# A nanobody against a Hyphomicrobiales short chain dehydrogenase

A lone tyrosine stands out at this site on a short chain dehydrogenase from Hyphomicrobiales. It sits in a loop beside a helix and a strand, both largely nonpolar. All structures and binding effects here are computed, not measured.

Target: MNRSKPDVALVTGASFGIGLATAKALLNAGYRVFGTNRRANFQNLEGITMLPCDVTDEASVTRLVETVLTEAGSIDLLVNNAARNFAPRSQRS

Starting nanobody: QVQLVETGGGLVQPGGSLRLSCTASGFTSSIDLMTWYRQAPGKQRELVAVILTRSGVTNYTDSVRGRFTISRDNTKNMVYLQMNSLKPEDTAVYYCNVGDPSSWGQGTQVTVSS

Predicted starting complex, target first:
């Protein structure tokens, strides 16, 4: 039964500072949370699934979005905290 | 459809205060998160403050902690940013957002200068 499947949040630049704090608050609010930094490798950081992303590299951003969609099926909320504002081609399958 | 309108910017001296407002409309689902970003000339847009709408939990970037306060009107899709002890480095266009990177308003200019 998947009726309680959590909404999915993606927070870029989530390894420290306001990004990490926001990601943790979203976890406590019941989201499934993916975070990014440049060197992450699917590790768990305090409940956050950490994915690699270089926000200055469009291909890296595309792969990030595709990875989240593959792993979770959706991105319901995006917080763009990394140094560059990006507008990925997010979609729901 | 989604519309974000930021107001309350202006010219103020160092040490002054401003209160920004954001109205979000046109949403078909509840808004779970409201944010303020800012973008200074020649710099990238940066996240400044976050509020989770149901819990009221807030977070701030370090450079504004203790000076800025994000809040919301519980009965409306409105978010505020109270900015105190303003500094020249706070000069920027301020934007609100609701966790949707495809939806931005025009922003409101804040200029802190003597």
């Amino acid at each position: 039964m998947n009726r309680s499947k959590p909404d999915v949040a993606l927070v870029t630049g989530a390894s420290f500072g306001i990004g990490l704090a926001t990601a943790k608050a979203l976890l406590n609010a019941g989201y499934r949370v993916f975070g990014t930094n440049r060197r992450a490798n699917f590790q768990n950081l305090e409940g956050i699934t950490m994915l690699p992303c270089d926000v200055t590299d469009e291909a890296s951003v595309t792969r990030l979005v595709e990875t989240v969609l593959t792993e979770a099926g959706s991105i319901d909320l995006l917080v763009n905290n990394a140094a560059r504002n990006f507008a990925p081609r997010s979609q729901r399958s | 459809q989604v519309q974000l309108v930021e107001t309350g910017g202006g010219l103020v001296q160092p040490g002054g205060s401003l209160r920004l407002s954001c109205t979000a409309s046109g949403f078909t689902s509840s808004i779970d998160l409201m944010t303020w970003y800012r973008q200074a000339p020649g710099k990238q847009r940066e996240l400044v403050a976050v509020i989770l709408t149901r819990s009221g939990v807030t977070n701030y970037t370090d450079s504004v902690r203790g000076r800025f306060t994000i809040s919301r009107d519980n009965t409306k899709n409105m978010v505020y940013l109270q900015m105190n002890s303003l500094k020249p480095e706070d000069t920027a266009v301020y934007y609100c957002n609701v966790g949707d990177p495809s939806s931005w308003g025009q922003g409101t200019q804040v200029t802190v200068s003597s």

Numbering runs sequentially along each chain, not by an antibody scheme. Each trial makes one swap in the current lead, initially the starting nanobody.

## G99->D

The binder's G99, in CDR3, forms a backbone-to-backbone hydrogen bond with L78 on the target's strand. What does aspartate do here?

Prediction: Affinity falls sharply, and no reliable binding geometry emerges. A negative charge may be unwelcome near this nonpolar strand and the target's acidic D76.

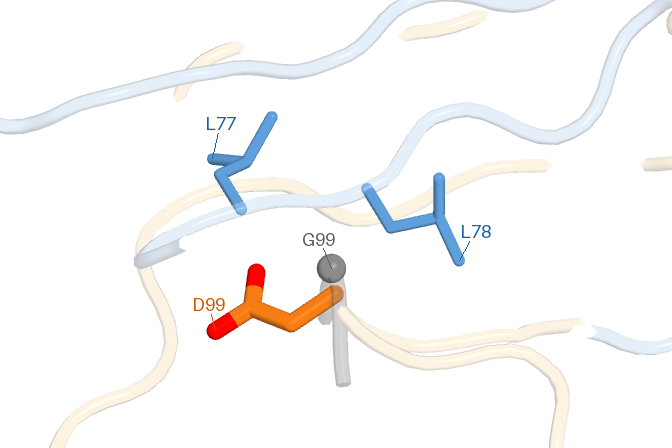
G99->D near target L77 and L78, with the old residue gray, the new one orange and the target's residues blue. These views use one predicted model apiece and draw its polar contacts as dashes; some don't hold up in repeat predictions, and the text doesn't count them.

## L33->T

In CDR1, the binder's L33 rests against target L26, L77 and V79, spanning helix and strand. How does threonine compare?

Prediction: The swap is very harmful, leaving the binder's placement uncertain. Threonine's hydroxyl and its branch next to the backbone may both suit this greasy patch poorly.

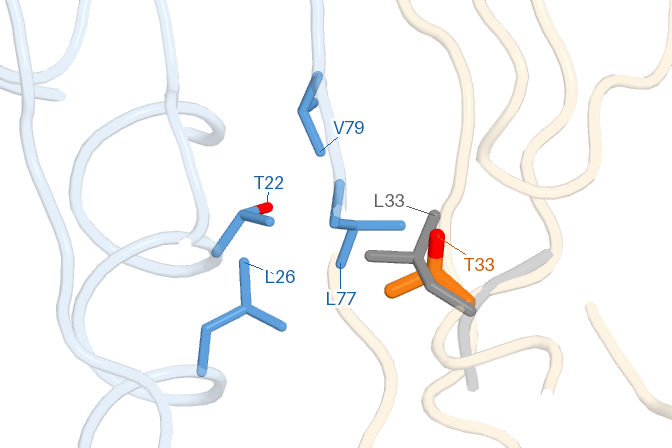
L33->T, laid onto the earlier design's pose, with target T22, L26, L77 and V79.

## L33->I

What if the same leucine, lying against target L26, L77 and V79, becomes isoleucine?

Prediction: Affinity falls, again without a dependable pose. Isoleucine is as large and nonpolar as leucine, so the branch it shares with threonine is a likely problem.

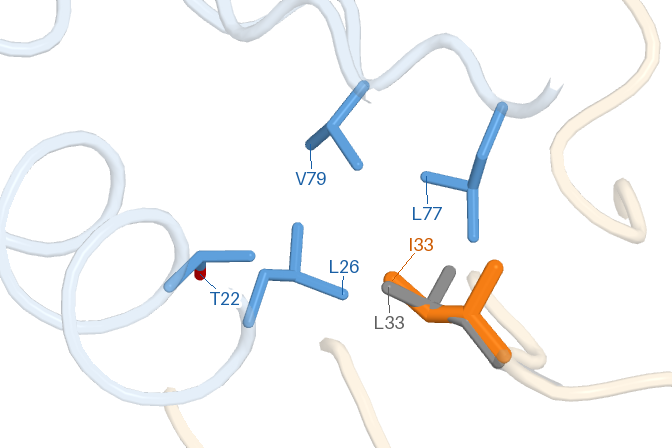
L33->I among target T22, L26, L77 and V79.

## L52->I

The binder's L52, in CDR2, touches A25 and L26 on the target's helix. How does isoleucine fare there?

Prediction: It is helpful, and this design becomes the current lead. I52 meets the same residues, so contacts alone do not explain the gain. Its shape may fit the helix or support CDR2 better.

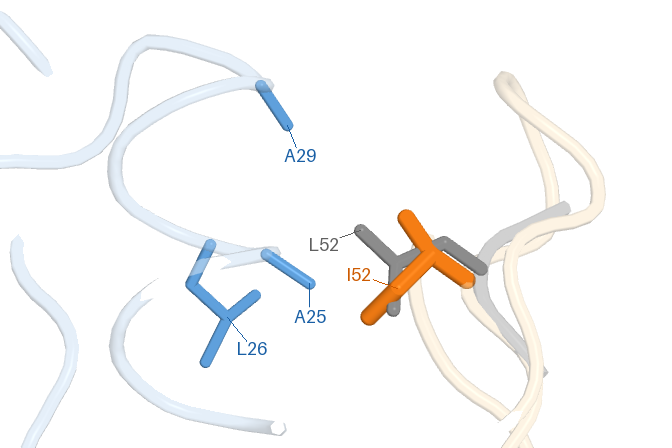
L52->I beside target A25, L26 and A29.

## N59->P

In the current lead, N59 of CDR2 lies against target I18 and A21. What follows from a proline?

Prediction: Affinity rises, and P59 joins I52 in the current lead. Proline keeps the A21 contact, while binder T61 takes over at I18 and binder Y37 stops pressing against target N80. A compact, nonpolar ring probably suits this helix face better than an amide and may stiffen the backbone.

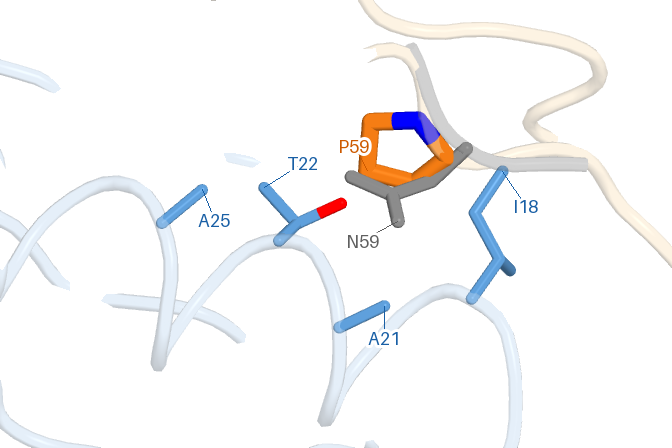
N59->P facing target I18, A21, T22 and A25.

## L33->Y

The binder's L33 now contacts target L26 and L77. What happens with tyrosine in its place?

Prediction: Affinity drops steeply. Y33 lies along target L77, L78 and V79 and hydrogen bonds to the L78 backbone, but it leaves L26, and binder D32 no longer nestles against target Y31. The ring seems too bulky to sit between helix and strand.

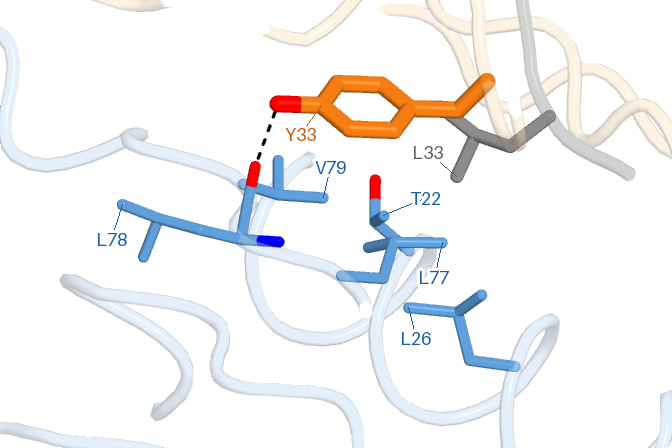
L33->Y with target T22, L26, L77, L78 and V79.

## G99->R

How does arginine do in place of binder G99, the backbone partner of target L78?

Prediction: The swap is harmless but brings no gain, so glycine stays. R99 hydrogen bonds to the backbone of target D76, and binder P101 reaches target N80. The L78 bond disappears, as does the one from binder D32 to target Y31, so gains and losses may cancel.

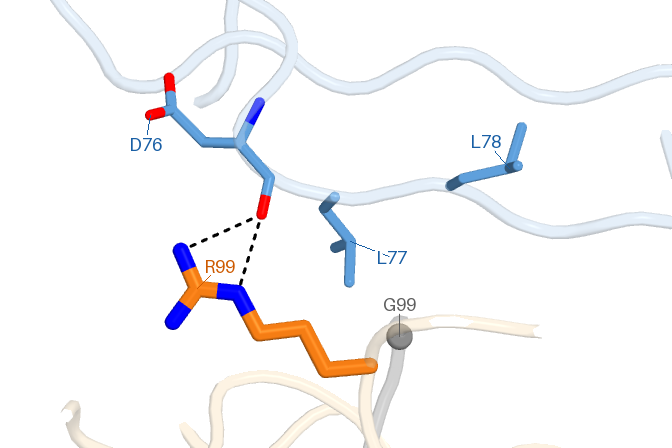
R99 from the G99->R swap, near target D76, L77 and L78.

## P59->Q

The binder's P59 sits against target A21. What does glutamine change?

Prediction: It is harmful. Q59 still touches A21, but binder D32 loses its close fit against target Y31. Glutamine is polar and flexible, like the original asparagine, which supports the idea that proline's rigidity or nonpolar surface matters.

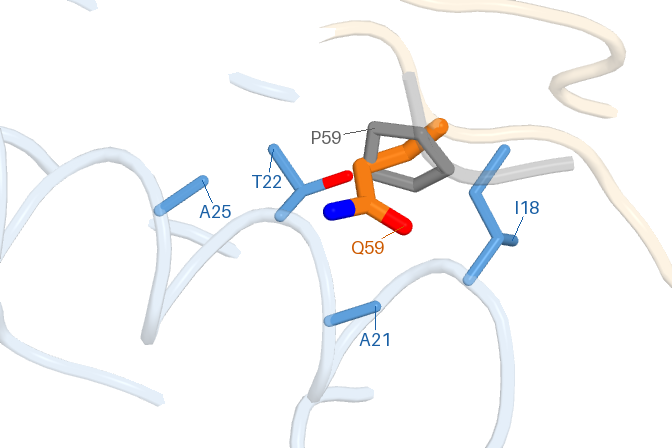
P59->Q beside target I18, A21, T22 and A25.

## D32->Y

In CDR1, the binder's D32 leans on target Y31 and hydrogen bonds to it, while sitting near the like-charged target D7. How does tyrosine compare?

Prediction: Affinity falls. Y32 removes the like-charge pairing, hydrogen bonds to D7 and touches D7, Y31 and L77, but the hydrogen bond to Y31 is gone. That bond or aspartate's small size may count for more, though the contacts do not settle it.

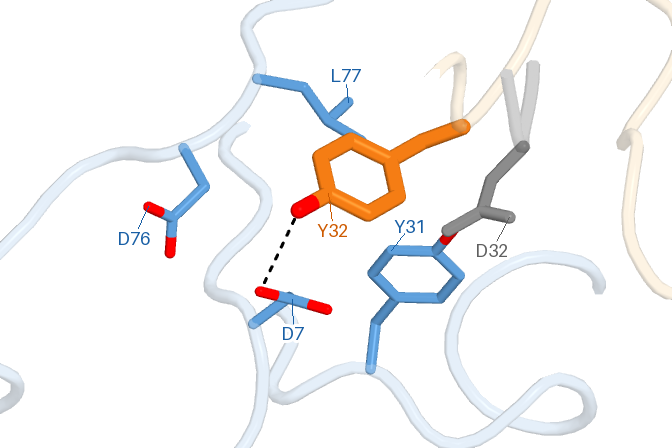
D32->Y with target D7, Y31, D76 and L77.

## I52->F

The binder's I52 rests on target A25 and L26. What about phenylalanine?

Prediction: A large loss of affinity follows, with no trustworthy arrangement of the complex. The aromatic ring probably needs more room than the helix leaves.

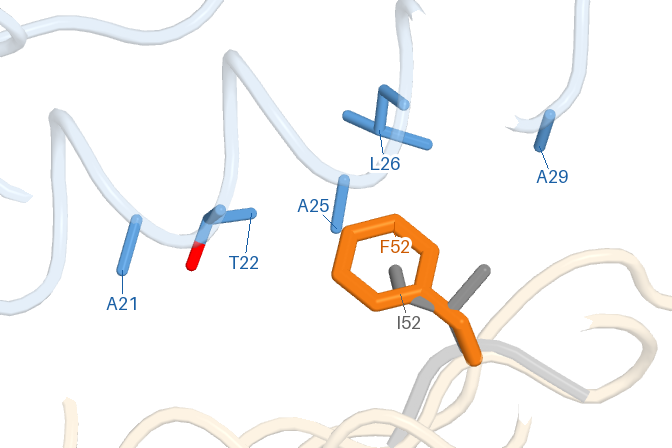
I52->F, laid onto the earlier design's pose, with target A21, T22, A25, L26 and A29.

## R54->I

R54, in the binder's CDR2, only grazes target A29. What is the effect of isoleucine?

Prediction: The swap is strongly harmful. I54 makes no lasting contact with the target, and the binder shifts position. So light an original contact hardly explains this, although arginine's reach, charge or influence on the loop may matter.

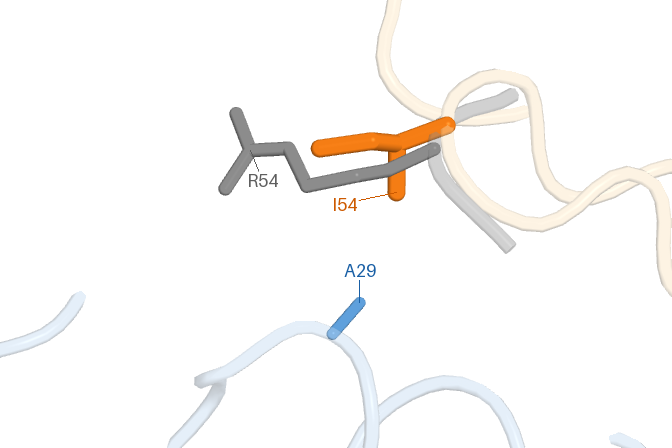
R54->I near target A29.

## I52->N

How does asparagine fare in place of binder I52, against target A25 and L26?

Prediction: Affinity falls a long way, and the binding mode becomes uncertain. Asparagine is not bulky, so the likely cost is a polar amide facing side chains that cannot hydrogen bond to it.

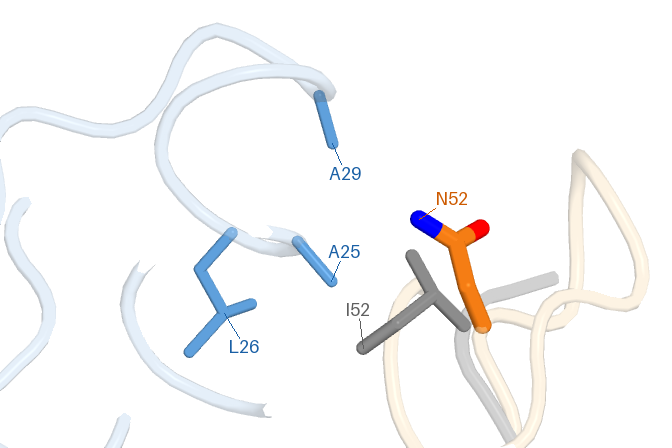
I52->N, laid onto the earlier design's pose, with target A25, L26 and A29.

## L33->A

What happens when binder L33, touching target L26 and L77, is trimmed to alanine?

Prediction: Affinity is essentially unchanged, and the current lead keeps leucine. A33 retains L77 but loses L26, while binder R54 gains a hydrogen bond to target Y31 that may compensate. The position seems to tolerate empty space better than bulk or a branch beside the backbone.

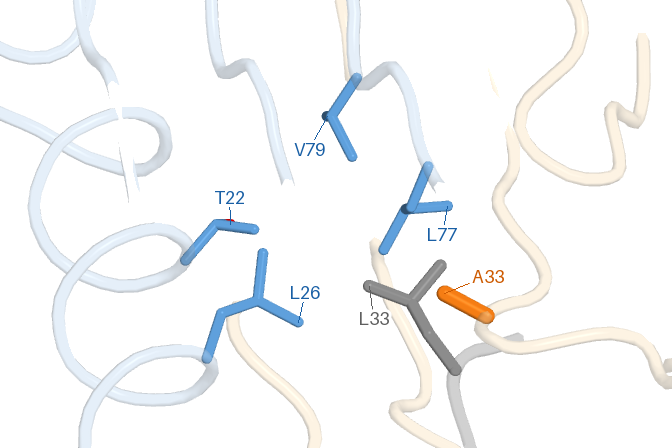
L33->A with target T22, L26, L77 and V79.

## V50->L

The binder's V50, in CDR2, meets T22 on the target's helix. What does the longer leucine do?

Prediction: It is harmful, even though L50 reaches target I18 as well as T22. The added length may crowd an already close fit.

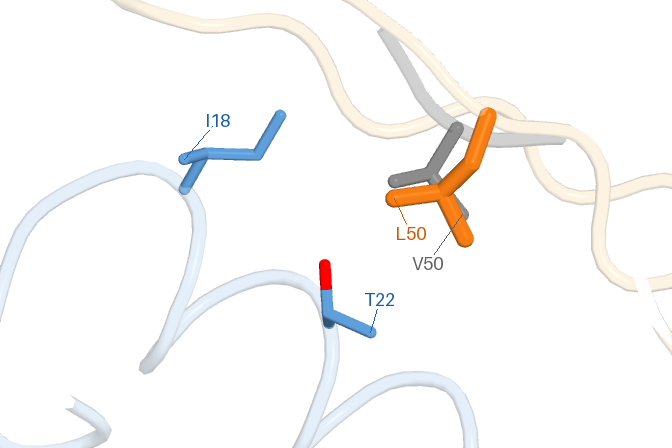
V50->L against target I18 and T22.

## G99->S

Binder G99 still pairs with the backbone of target L78. How does serine compare?

Prediction: The effect is neutral, and glycine is retained. S99 gives up that hydrogen bond and touches target L77 instead. Since both serine and arginine are tolerated, aspartate's charge is a likelier cause of its penalty than its size.

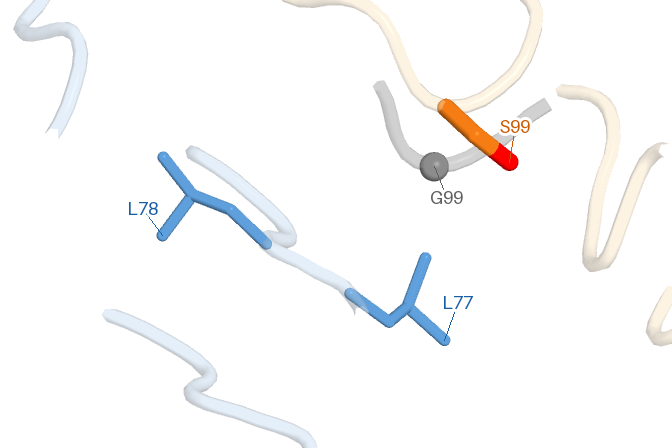
G99->S beside target L77 and L78.

## S102->T

S102, in the binder's CDR3, has no consistent contact with the target. What comes of threonine?

Prediction: Affinity rises, and the swap is carried forward. T102 just brushes target R92, and framework residue Y37 again presses against target N80. The direct contact is so faint that the benefit may be indirect, perhaps through a steadier CDR3.

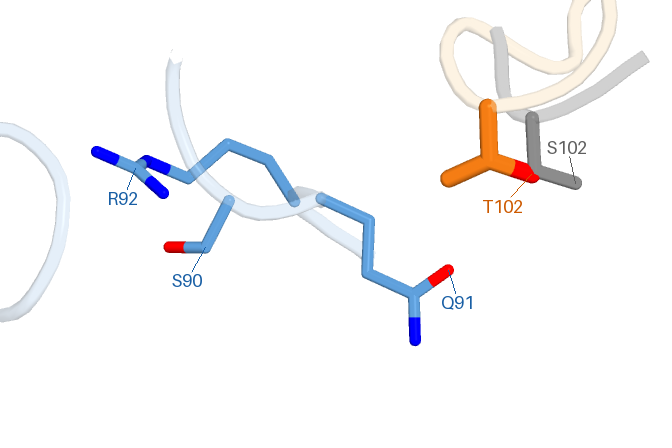
S102->T near target S90, Q91 and R92.

## The resulting design

The best design overall carries L52->I/N59->P/S102->T. Its predicted affinity is far above that of the starting nanobody, and its interface is modelled with confidence.

Final nanobody: QVQLVETGGGLVQPGGSLRLSCTASGFTSSIDLMTWYRQAPGKQRELVAVIITRSGVTPYTDSVRGRFTISRDNTKNMVYLQMNSLKPEDTAVYYCNVGDPTSWGQGTQVTVSS

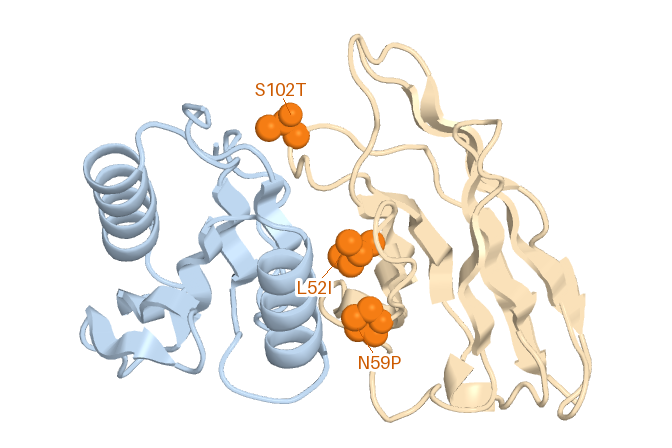
The whole final complex, with the target pale blue, the binder pale orange and the side chains that differ from the start as orange spheres.

## What this target wants from a binder

The predictions favor compact, nonpolar side chains along the target's helix: binder V50 against T22, I52 against A25 and L26, and P59 against A21. They disfavor leucine at 50, phenylalanine or asparagine at 52, and the amides tried at 59. Binder L47 and T61 cover target I18, and V57 meets A25, though these positions are untested.

Between helix and strand, binder position 33 is predicted to do best with leucine or alanine, and worse with threonine, isoleucine or tyrosine. Along the strand, binder G99 and Y37 hydrogen bond to the backbones of target L78 and N80. Position 99 also accepts serine or arginine, but aspartate is one to avoid.

At the rim, the predictions favor keeping binder D32, hydrogen bonded to target Y31, and R54, which bonds to the backbone of target A29 in the final model. They also prefer threonine to serine at binder position 102. Throughout, modelled affinity appears to depend more on a well-fitted side chain than on one that reaches more of the target.